The target is an HTH cro/C1-type domain-containing protein from Paucilactobacillus, or possibly one domain of it. The site we are looking at takes in two helical stretches and both ends of the chain, and our binder is a nanobody. Every structure and every effect on binding described here is predicted by computation, and none is measured.

Target sequence: MKLIFDATQLNQLFGKELQNKRKLHRLSTHELSAQLQKHYDISVSAMTISRVERGSVVSSDKLFAIARFLDINLNEFINYLPSADEKLK

Starting nanobody: QVQLQESGGGLVQPGGSLRLSCAASGRISSTDLMSWFRQAPGKEREFVAVALSSGRLTFYADSVQGRFTVSRDDAKNTVYLQMNSLKPEDTAVYYCAIRKKLSRYSAYYYWGQGTQVTVSS

The predicted pose of the binder on its target:
């Protein structure tokens, strides 16, 4: 039986937070891509950003750059991950 | 600990709307997950919606996406489920649940007693 959500849904949740924070900073996906390259020398295309916003996976270096630039609280997302003992009663 | 009480269920025609409420006793933190599940007769309990980060983030089961809206009011220790465009397939007992972190390895779920939603013409 599925708990609140699985790892796939966790990726979708991160994508939603990414989009919320990007829009809060008033950045297009192209502008965010440029900022990540400028500040961290990390290449993340606008297309990749769009796919991540829809729940696609991304390499950890890109994840850290996005989270650092947008001030996304990764500890919050770690806490969302269910453990094996979180079964429905 | 935490006690949960759902309300707002009832009988409604297809296409209609209902708003469920879940009042929590005890302390609710912004890091707690406040969610809705449902169980139709003869079926397993299934996830419906969750409100995260004091409601800033929400997530829905595919079957309800676009029709249901979850929200929370942490000052009132309450979570809501606005159900629009209801279908007979939405007929179920709806349960409020709250997930509290116990440690870095475990969490605990508190469950309400449920409220019946029946969608029938």
């Amino acid at each position: 039986m599925k708990l609140i959500f699985d790892a796939t849904q966790l990726n979708q949740l991160f994508g939603k937070e990414l989009q919320n924070k990007r829009k809060l900073h008033r950045l297009s996906t192209h502008e965010l891509s440029a900022q990540l390259q400028k500040h961290y020398d990390i290449s993340v295309s606008a297309m990749t950003i769009s796919r991540v916003e829809r729940g696609s996976v991304v390499s950890s270096d890109k994840l850290f750059a996005i989270a650092r630039f947008l001030d996304i609280n990764l500890n919050e997302f770690i806490n969302y991950l269910p453990s094996a003992d979180e079964k429905l009663k | 600990q935490v006690q949960l009480q759902e309300s707002g269920g009832g009988l409604v025609q297809p296409g209609g709307s209902l708003r469920l409420s879940c009042a929590a006793s005890g302390r609710i933190s912004s890091t707690d997950l406040m969610s809705w599940f449902r169980q139709a007769p003869g079926k397993e309990r299934e996830f419906v919606a969750v409100a995260l980060s004091s409601g800033r983030l929400t997530f829905y089961a595919d079957s309800v996406q676009g029709r249901f809206t979850v929200s929370r009011d942490d000052a009132k220790n309450t979570v809501y489920l606005q159900m629009n465009s209801l279908k007979p397939e939405d007929t179920a007992v709806y349960y409020c649940a709250i997930r509290k972190k116990l440690s870095r390895y475990s969490a605990y779920y508190y469950w309400g007693q449920g409220t019946q939603v029946t969608v029938s013409s």

Numbering runs sequentially along each chain, without an antibody scheme. At the outset, the nanobody's CDR2 lies against the target's L13, K16, E17, E76 and Y80. CDR3 meets the target's tail, from N79 to K89, and the framework covers its I4. Mutations are always in the binder, and each candidate is built on the best design so far and compared with it.

## Candidate 1: R56Q

We begin in CDR2, where R56 forms salt bridges with the target's E17 and E76. With R56Q, predicted binding is about the same, and we keep the starting design. Glutamine makes no steady contact, while binder F59 picks up the target's L13. The salt bridges seem dispensable, perhaps because water competes well for these charges.

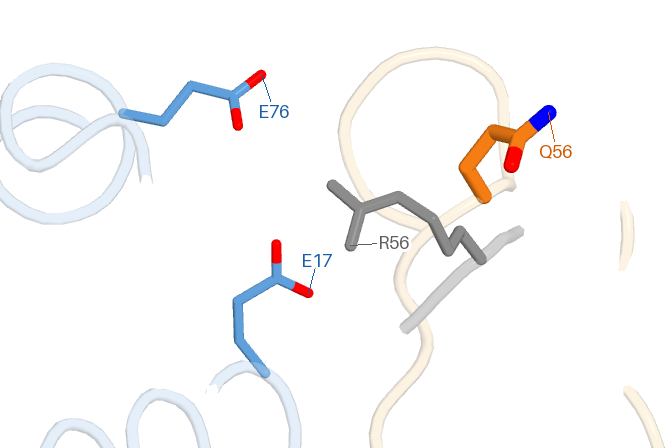
R56Q beside target E17 and E76, with the old side chain gray, the new one orange and target residues blue. In every panel, a dashed line is a polar contact in that particular model; some don't hold up in repeat predictions, and the text doesn't count them.

## Candidate 2: L57E and Y109R

In CDR2, L57 rests on the target's L13 and K16. In CDR3, Y109 lies against target I4 and E86 and hydrogen-bonds to the latter. Together, L57E and Y109R are predicted to weaken binding. The complex cannot be placed reliably, so there are no new contacts to read. Bringing charges up to hydrophobic residues may be costly, but we cannot single out either mutation.

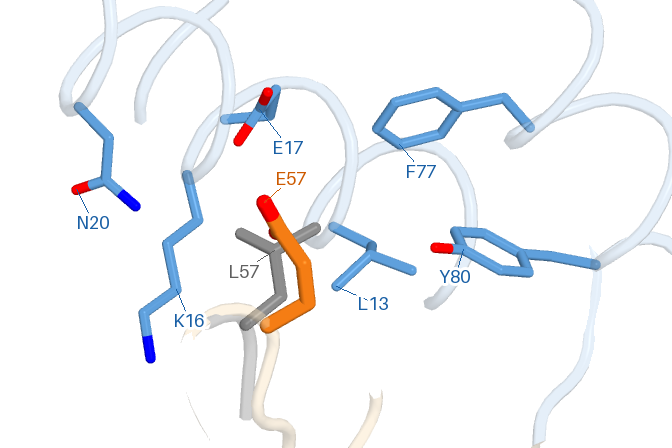
L57E laid onto the earlier design's pose, near target L13, K16, E17, F77 and Y80.

## Candidate 3: F59Q and Y109N

Now two aromatic rings give way to amides: F59Q, where CDR2 touches the target's Q9 and Q12, and Y109N, by its I4 and E86. The modelled interaction gets weaker. Again the binding geometry is uncertain, and lost packing surface is only a plausible explanation.

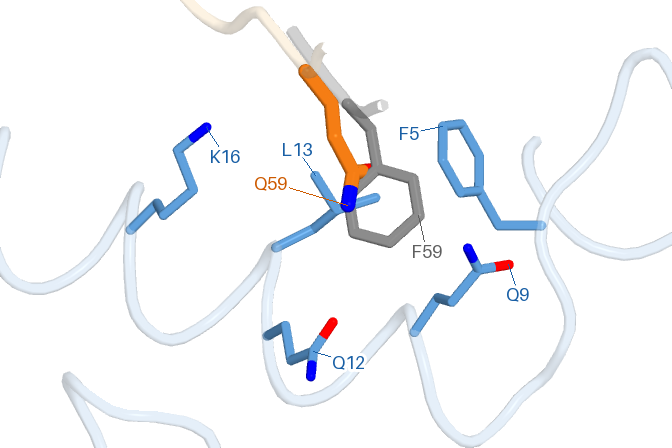
F59Q among target F5, Q9, Q12, L13 and K16.

## Candidate 4: L52I and S53K

Both L52I and S53K are in CDR2. The leucine contacts the target's L13 and Y80, and the serine hydrogen-bonds to its E76 and Y80. Predicted binding hardly moves, so neither is kept. Isoleucine retains the packing and adds target F5. Lysine pairs with target E17 and E76, but binder R56 lets go of E76, so we may just be trading salt bridges.

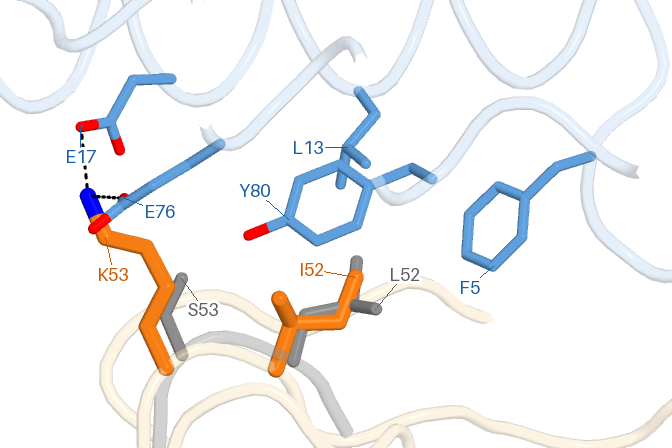
L52I and S53K with target F5, L13, E17, E76 and Y80.

## Candidate 5: S53Y and Y109K

S53Y puts a ring in place of that serine by the target's E76 and Y80, and Y109K replaces the tyrosine on its I4 and E86. Predicted binding is weaker, and no dependable arrangement emerges. Crowding at 53 or a poorly placed charge at 109 could be responsible.

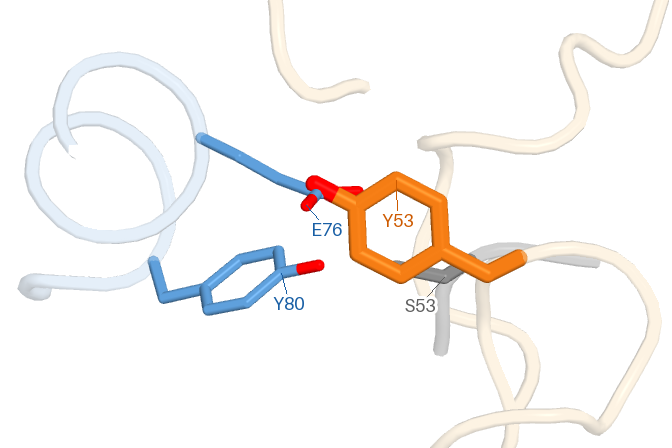
S53Y laid onto the earlier design's pose, by target E76 and Y80.

## Candidate 6: S35F and L52G

S35F enlarges a CDR1 residue that only grazes the target's I4, while L52G removes the side chain lying on its L13 and Y80. The modelled interaction gets stronger, and this becomes the best design so far.

F35 settles on target I4, and the backbone of G52 hydrogen-bonds to target Y80. Binder V50 now reaches Y80 too, and L57 gains target E76 and F77, although L57 and T58 both lose target K16. The ring probably fills a gap while glycine lets CDR2 reseat, but the two share the credit.

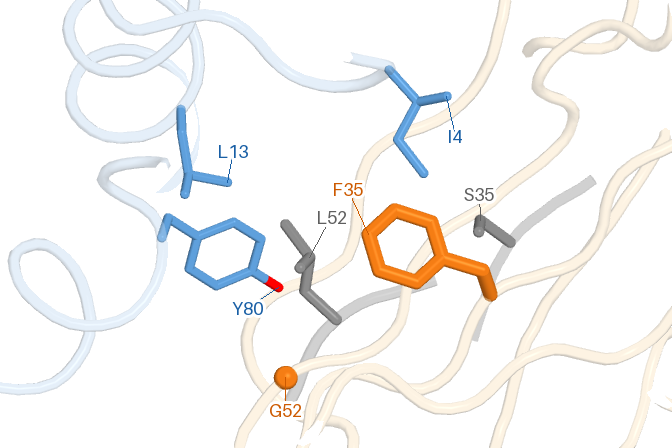
L52G and S35F with target I4, L13 and Y80.

## Candidate 7: R99K

In CDR3, R99 hydrogen-bonds to the backbone of the target's N79 and forms a salt bridge with its E86. R99K leaves predicted binding essentially unchanged and is not carried forward. Lysine keeps the salt bridge and bonds to the target's L81 backbone instead, so either long, positive side chain seems to serve.

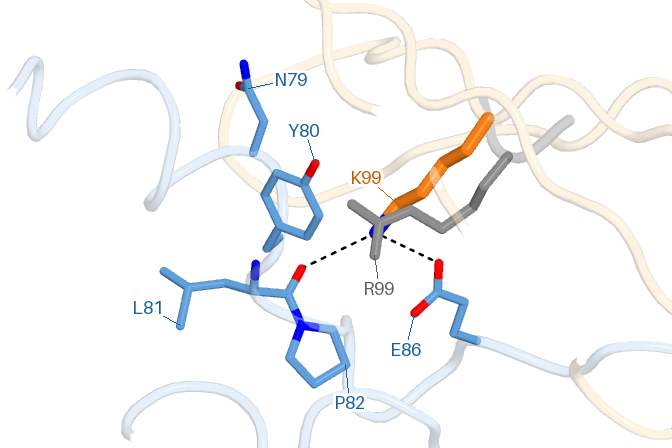
R99K near target N79, Y80, L81, P82 and E86.

## Candidate 8: V50A and A107N

V50A trims a CDR2 residue touching the target's Y80, and A107N enlarges a CDR3 residue touching its E86. The modelled interaction holds level, and we keep neither. Alanine still reaches Y80, and asparagine adds a hydrogen bond to E86. That bond may only replace one to water, or the two mutations may cancel.

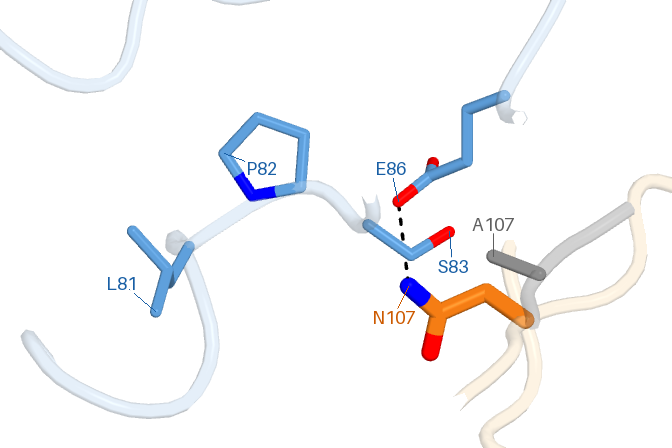
A107N near target L81, P82, S83 and E86.

## Candidate 9: K101R and Y109E

K101R changes a CDR3 lysine that just brushes the target's N79. Y109E replaces the tyrosine, which now lies on target M1 and E86 and still hydrogen-bonds to E86. The pair is predicted to strengthen binding, and both are carried forward.

R101 hydrogen-bonds to the target's L81 backbone, and binder F35 and F47 gain target F5. E109 merely rests against target E86, an unlikely partner for another acid. Arginine's new bond is a tempting explanation, but this candidate does not isolate it.

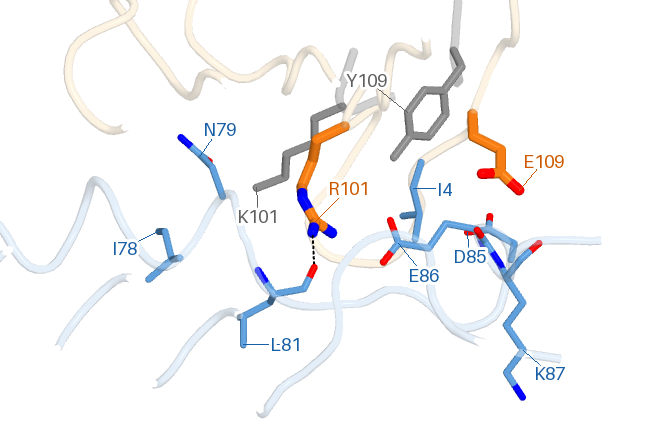
Y109E and K101R with target I4, N79, L81, D85, E86 and K87.

## Candidate 10: E109V

E109V replaces that glutamate, whose only contact is the target's E86. Predicted binding is much stronger, and we have a new best design so far.

Valine packs against target I4, E86 and L88, and its backbone hydrogen-bonds with the backbones of target K87 and K89. Binder Y105 pairs similarly with target D85, while R99 trades its salt bridge to target E86 for contact with I4. CDR3 and the target's tail now run together like strands of a sheet. Valine likely helps because it favors a strand, suits the hydrophobic neighbors and removes a charge clash.

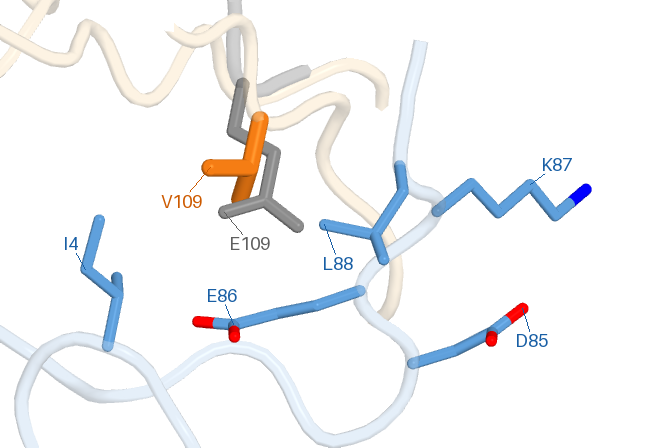
E109V with target I4, D85, E86, K87 and L88.

## Candidate 11: F35M and Y105K

F35M replaces the ring on the target's I4 and F5. Y105K changes a CDR3 residue whose backbone pairs with target A84 and D85. The modelled interaction gets far weaker. Methionine holds I4 but loses F5, lysine scarcely reaches the target, and binder A107 loses its own backbone bond to D85. Both the hydrophobic contact and the strand pairing appear to suffer.

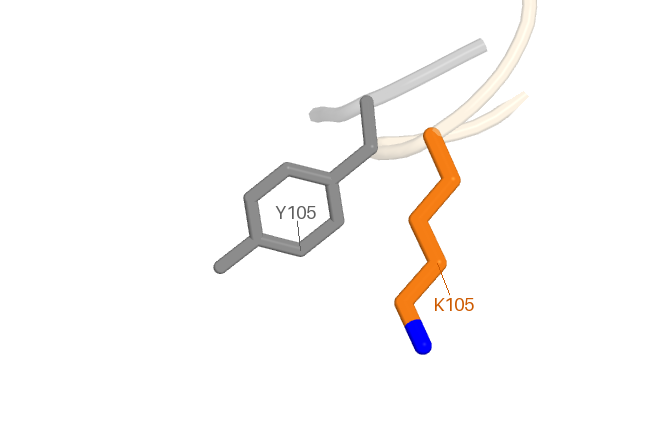
Y105K, with no target residue close enough to be drawn.

## Candidate 12: F35G and S106T

F35G strips away the ring on the target's I4 and F5, and S106T adds a methyl group where CDR3 touches its D85. These are predicted to weaken binding sharply. Glycine has no lasting contact. Threonine hydrogen-bonds to D85, but binder Y105 and A107 lose their backbone bonds to it. One side-chain bond seems poor compensation for those losses.

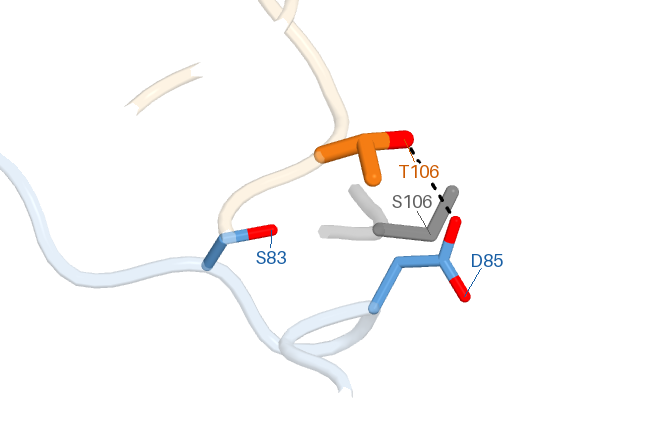
S106T beside target S83 and D85.

## Candidate 13: Y108F

Y108F removes just a hydroxyl from a CDR3 ring lying on the target's K87 and K89. Predicted binding is much weaker. Phenylalanine keeps only K89, and binder residues 105 to 107 lose their hold on target D85. Tyrosine's extra reach or polarity may steady the paired strands, though the contacts do not fully explain so large an effect.

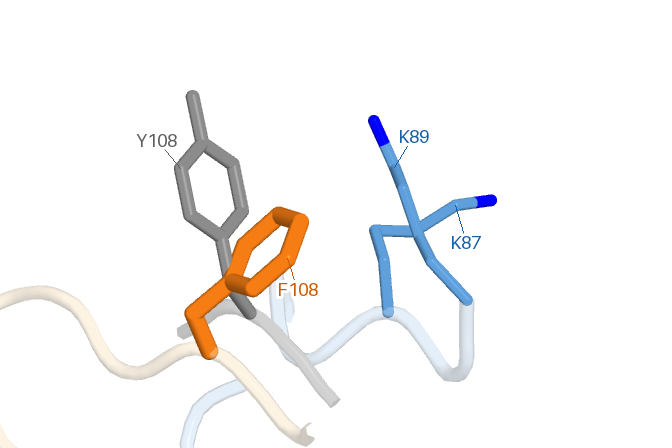
Y108F beside target K87 and K89.

## Candidate 14: Y110I

Further along CDR3, Y110I replaces a ring resting on the target's K89. The modelled interaction becomes far weaker. Isoleucine hardly reaches the lysine, and binder Y105 loses its backbone bond to target D85. A broad ring probably supports lysine's long side chain better, helping to hold the tail in place.

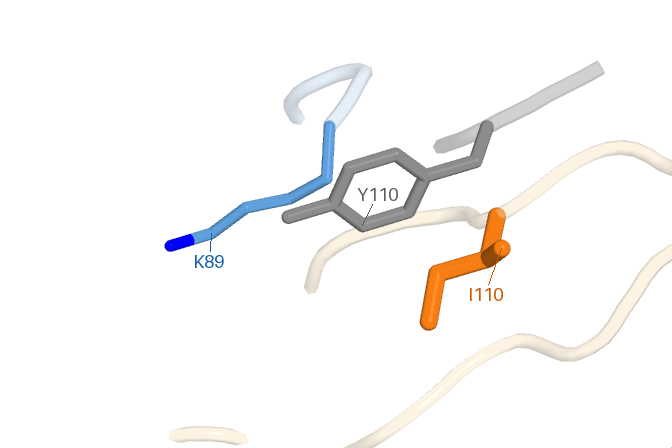
Y110I beside target K89.

## Candidate 15: G52F and R99Y

G52F adds a ring where the CDR2 backbone bonds to the target's Y80. R99Y replaces the arginine that touches target I4 and bonds to the backbones of N79 and L81. Predicted binding is much weaker, with no trustworthy placement of the binder. The reseated CDR2 may lack room for a ring, or tyrosine may fail to supply arginine's bonds.

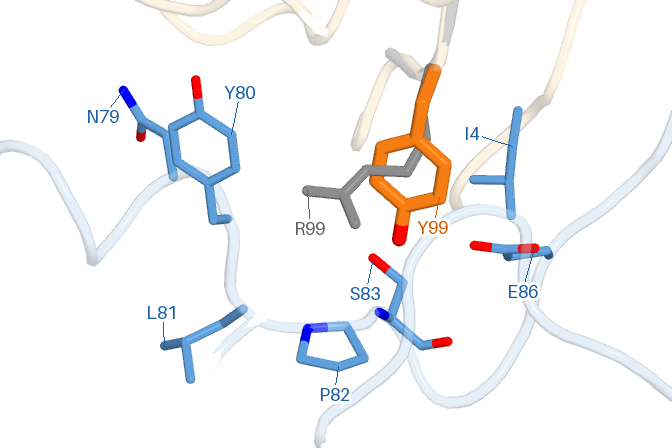
R99Y laid onto the earlier design's pose, near target I4, N79, L81 and E86.

## Candidate 16: F35S and R101Y

F35S restores serine at the target's I4 and F5, and R101Y replaces the arginine bonded to its S83 and L81 backbone. The modelled interaction gets much weaker. Serine only skims I4, and tyrosine keeps the L81 bond but loses S83. Every candidate that gives up F35 fares badly, which suggests the ring matters, although each carries a second mutation.

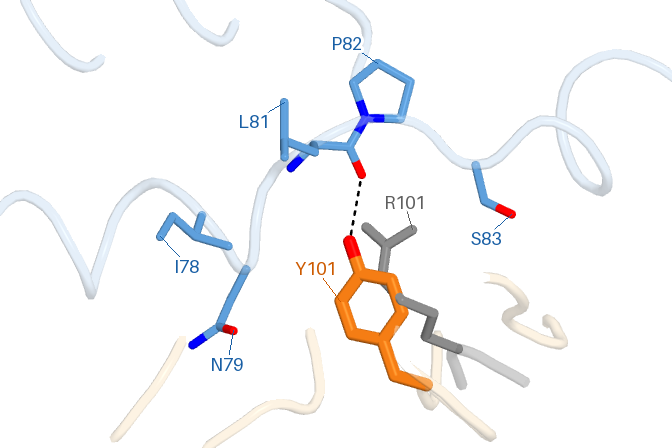
R101Y near target I78, N79, L81, P82 and S83.

## Candidate 17: Y108W

Y108W puts a larger ring where tyrosine contacts the target's K87 and K89. Predicted binding stays about the same, and we keep tyrosine. Tryptophan touches both lysines. Like tyrosine, it reaches further than phenylalanine and carries a polar group, and either property could explain the pattern.

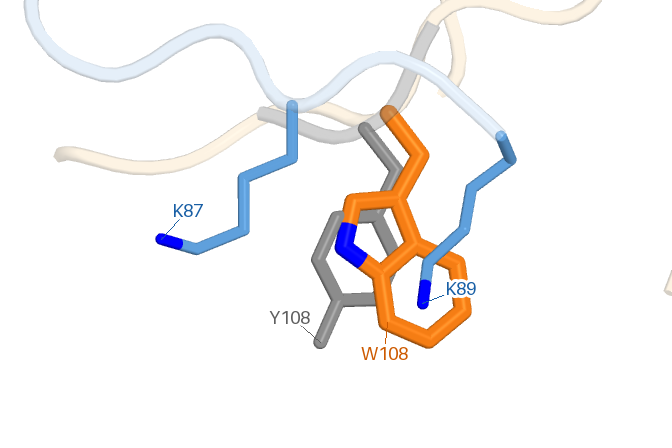
Y108W beside target K87 and K89.

## Candidate 18: T31S and L33P

In CDR1, T31S shortens a residue touching the target's N79, and L33P replaces the leucine on its Y80. Predicted binding is weaker. Serine nearly loses N79, while proline still meets Y80. Reduced packing or proline's constraint on the backbone could account for it.

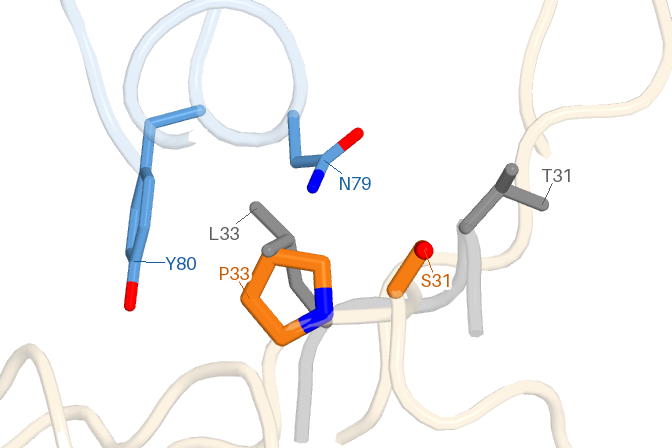
L33P and T31S with target N79 and Y80.

## What this target wants

The best design overall is candidate 10, which differs from the start by S35F, L52G, K101R and Y109V. Its predicted binding is far stronger than the starting design's, and its interface is modelled with confidence.

Final sequence: QVQLQESGGGLVQPGGSLRLSCAASGRISSTDLMFWFRQAPGKEREFVAVAGSSGRLTFYADSVQGRFTVSRDDAKNTVYLQMNSLKPEDTAVYYCAIRKRLSRYSAYVYWGQGTQVTVSS

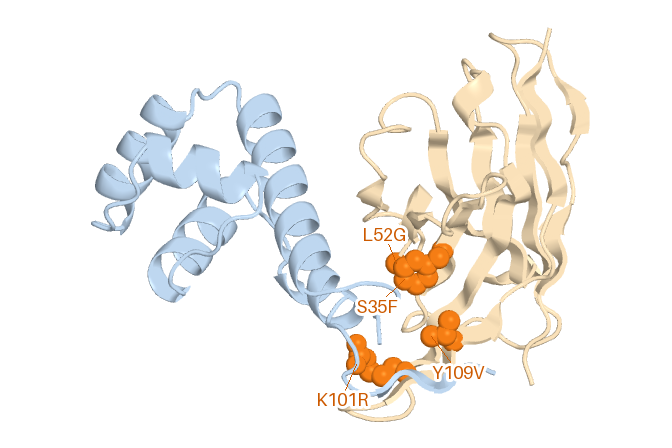
The final complex, with the target pale blue, the binder pale orange and side chains that differ from the start as orange spheres.

Above all, the predictions favor a CDR3 that pairs backbone to backbone with the target's tail, from A84 to K89. That goes with valine at binder position 109, tyrosine or tryptophan at 108, and tyrosine at 110. Long, positive side chains at 99 and 101 suit the target's backbone at N79 and L81.

They also favor covering the target's hydrophobic residues, with binder F35 on I4 and F5, and binder L33, L57 and F59 over the patch around L13 and Y80. Glycine at 52 appears to let CDR2 sit close, though it is only ever changed alongside another residue.

The predictions argue against glutamate at 109 when valine is available, against phenylalanine at 108 or isoleucine at 110, and, less directly, against giving up the ring at 35. Salt bridges to the target's E17 and E76 appear to add little, so the modelled gains lie in close packing and in keeping the two strands paired.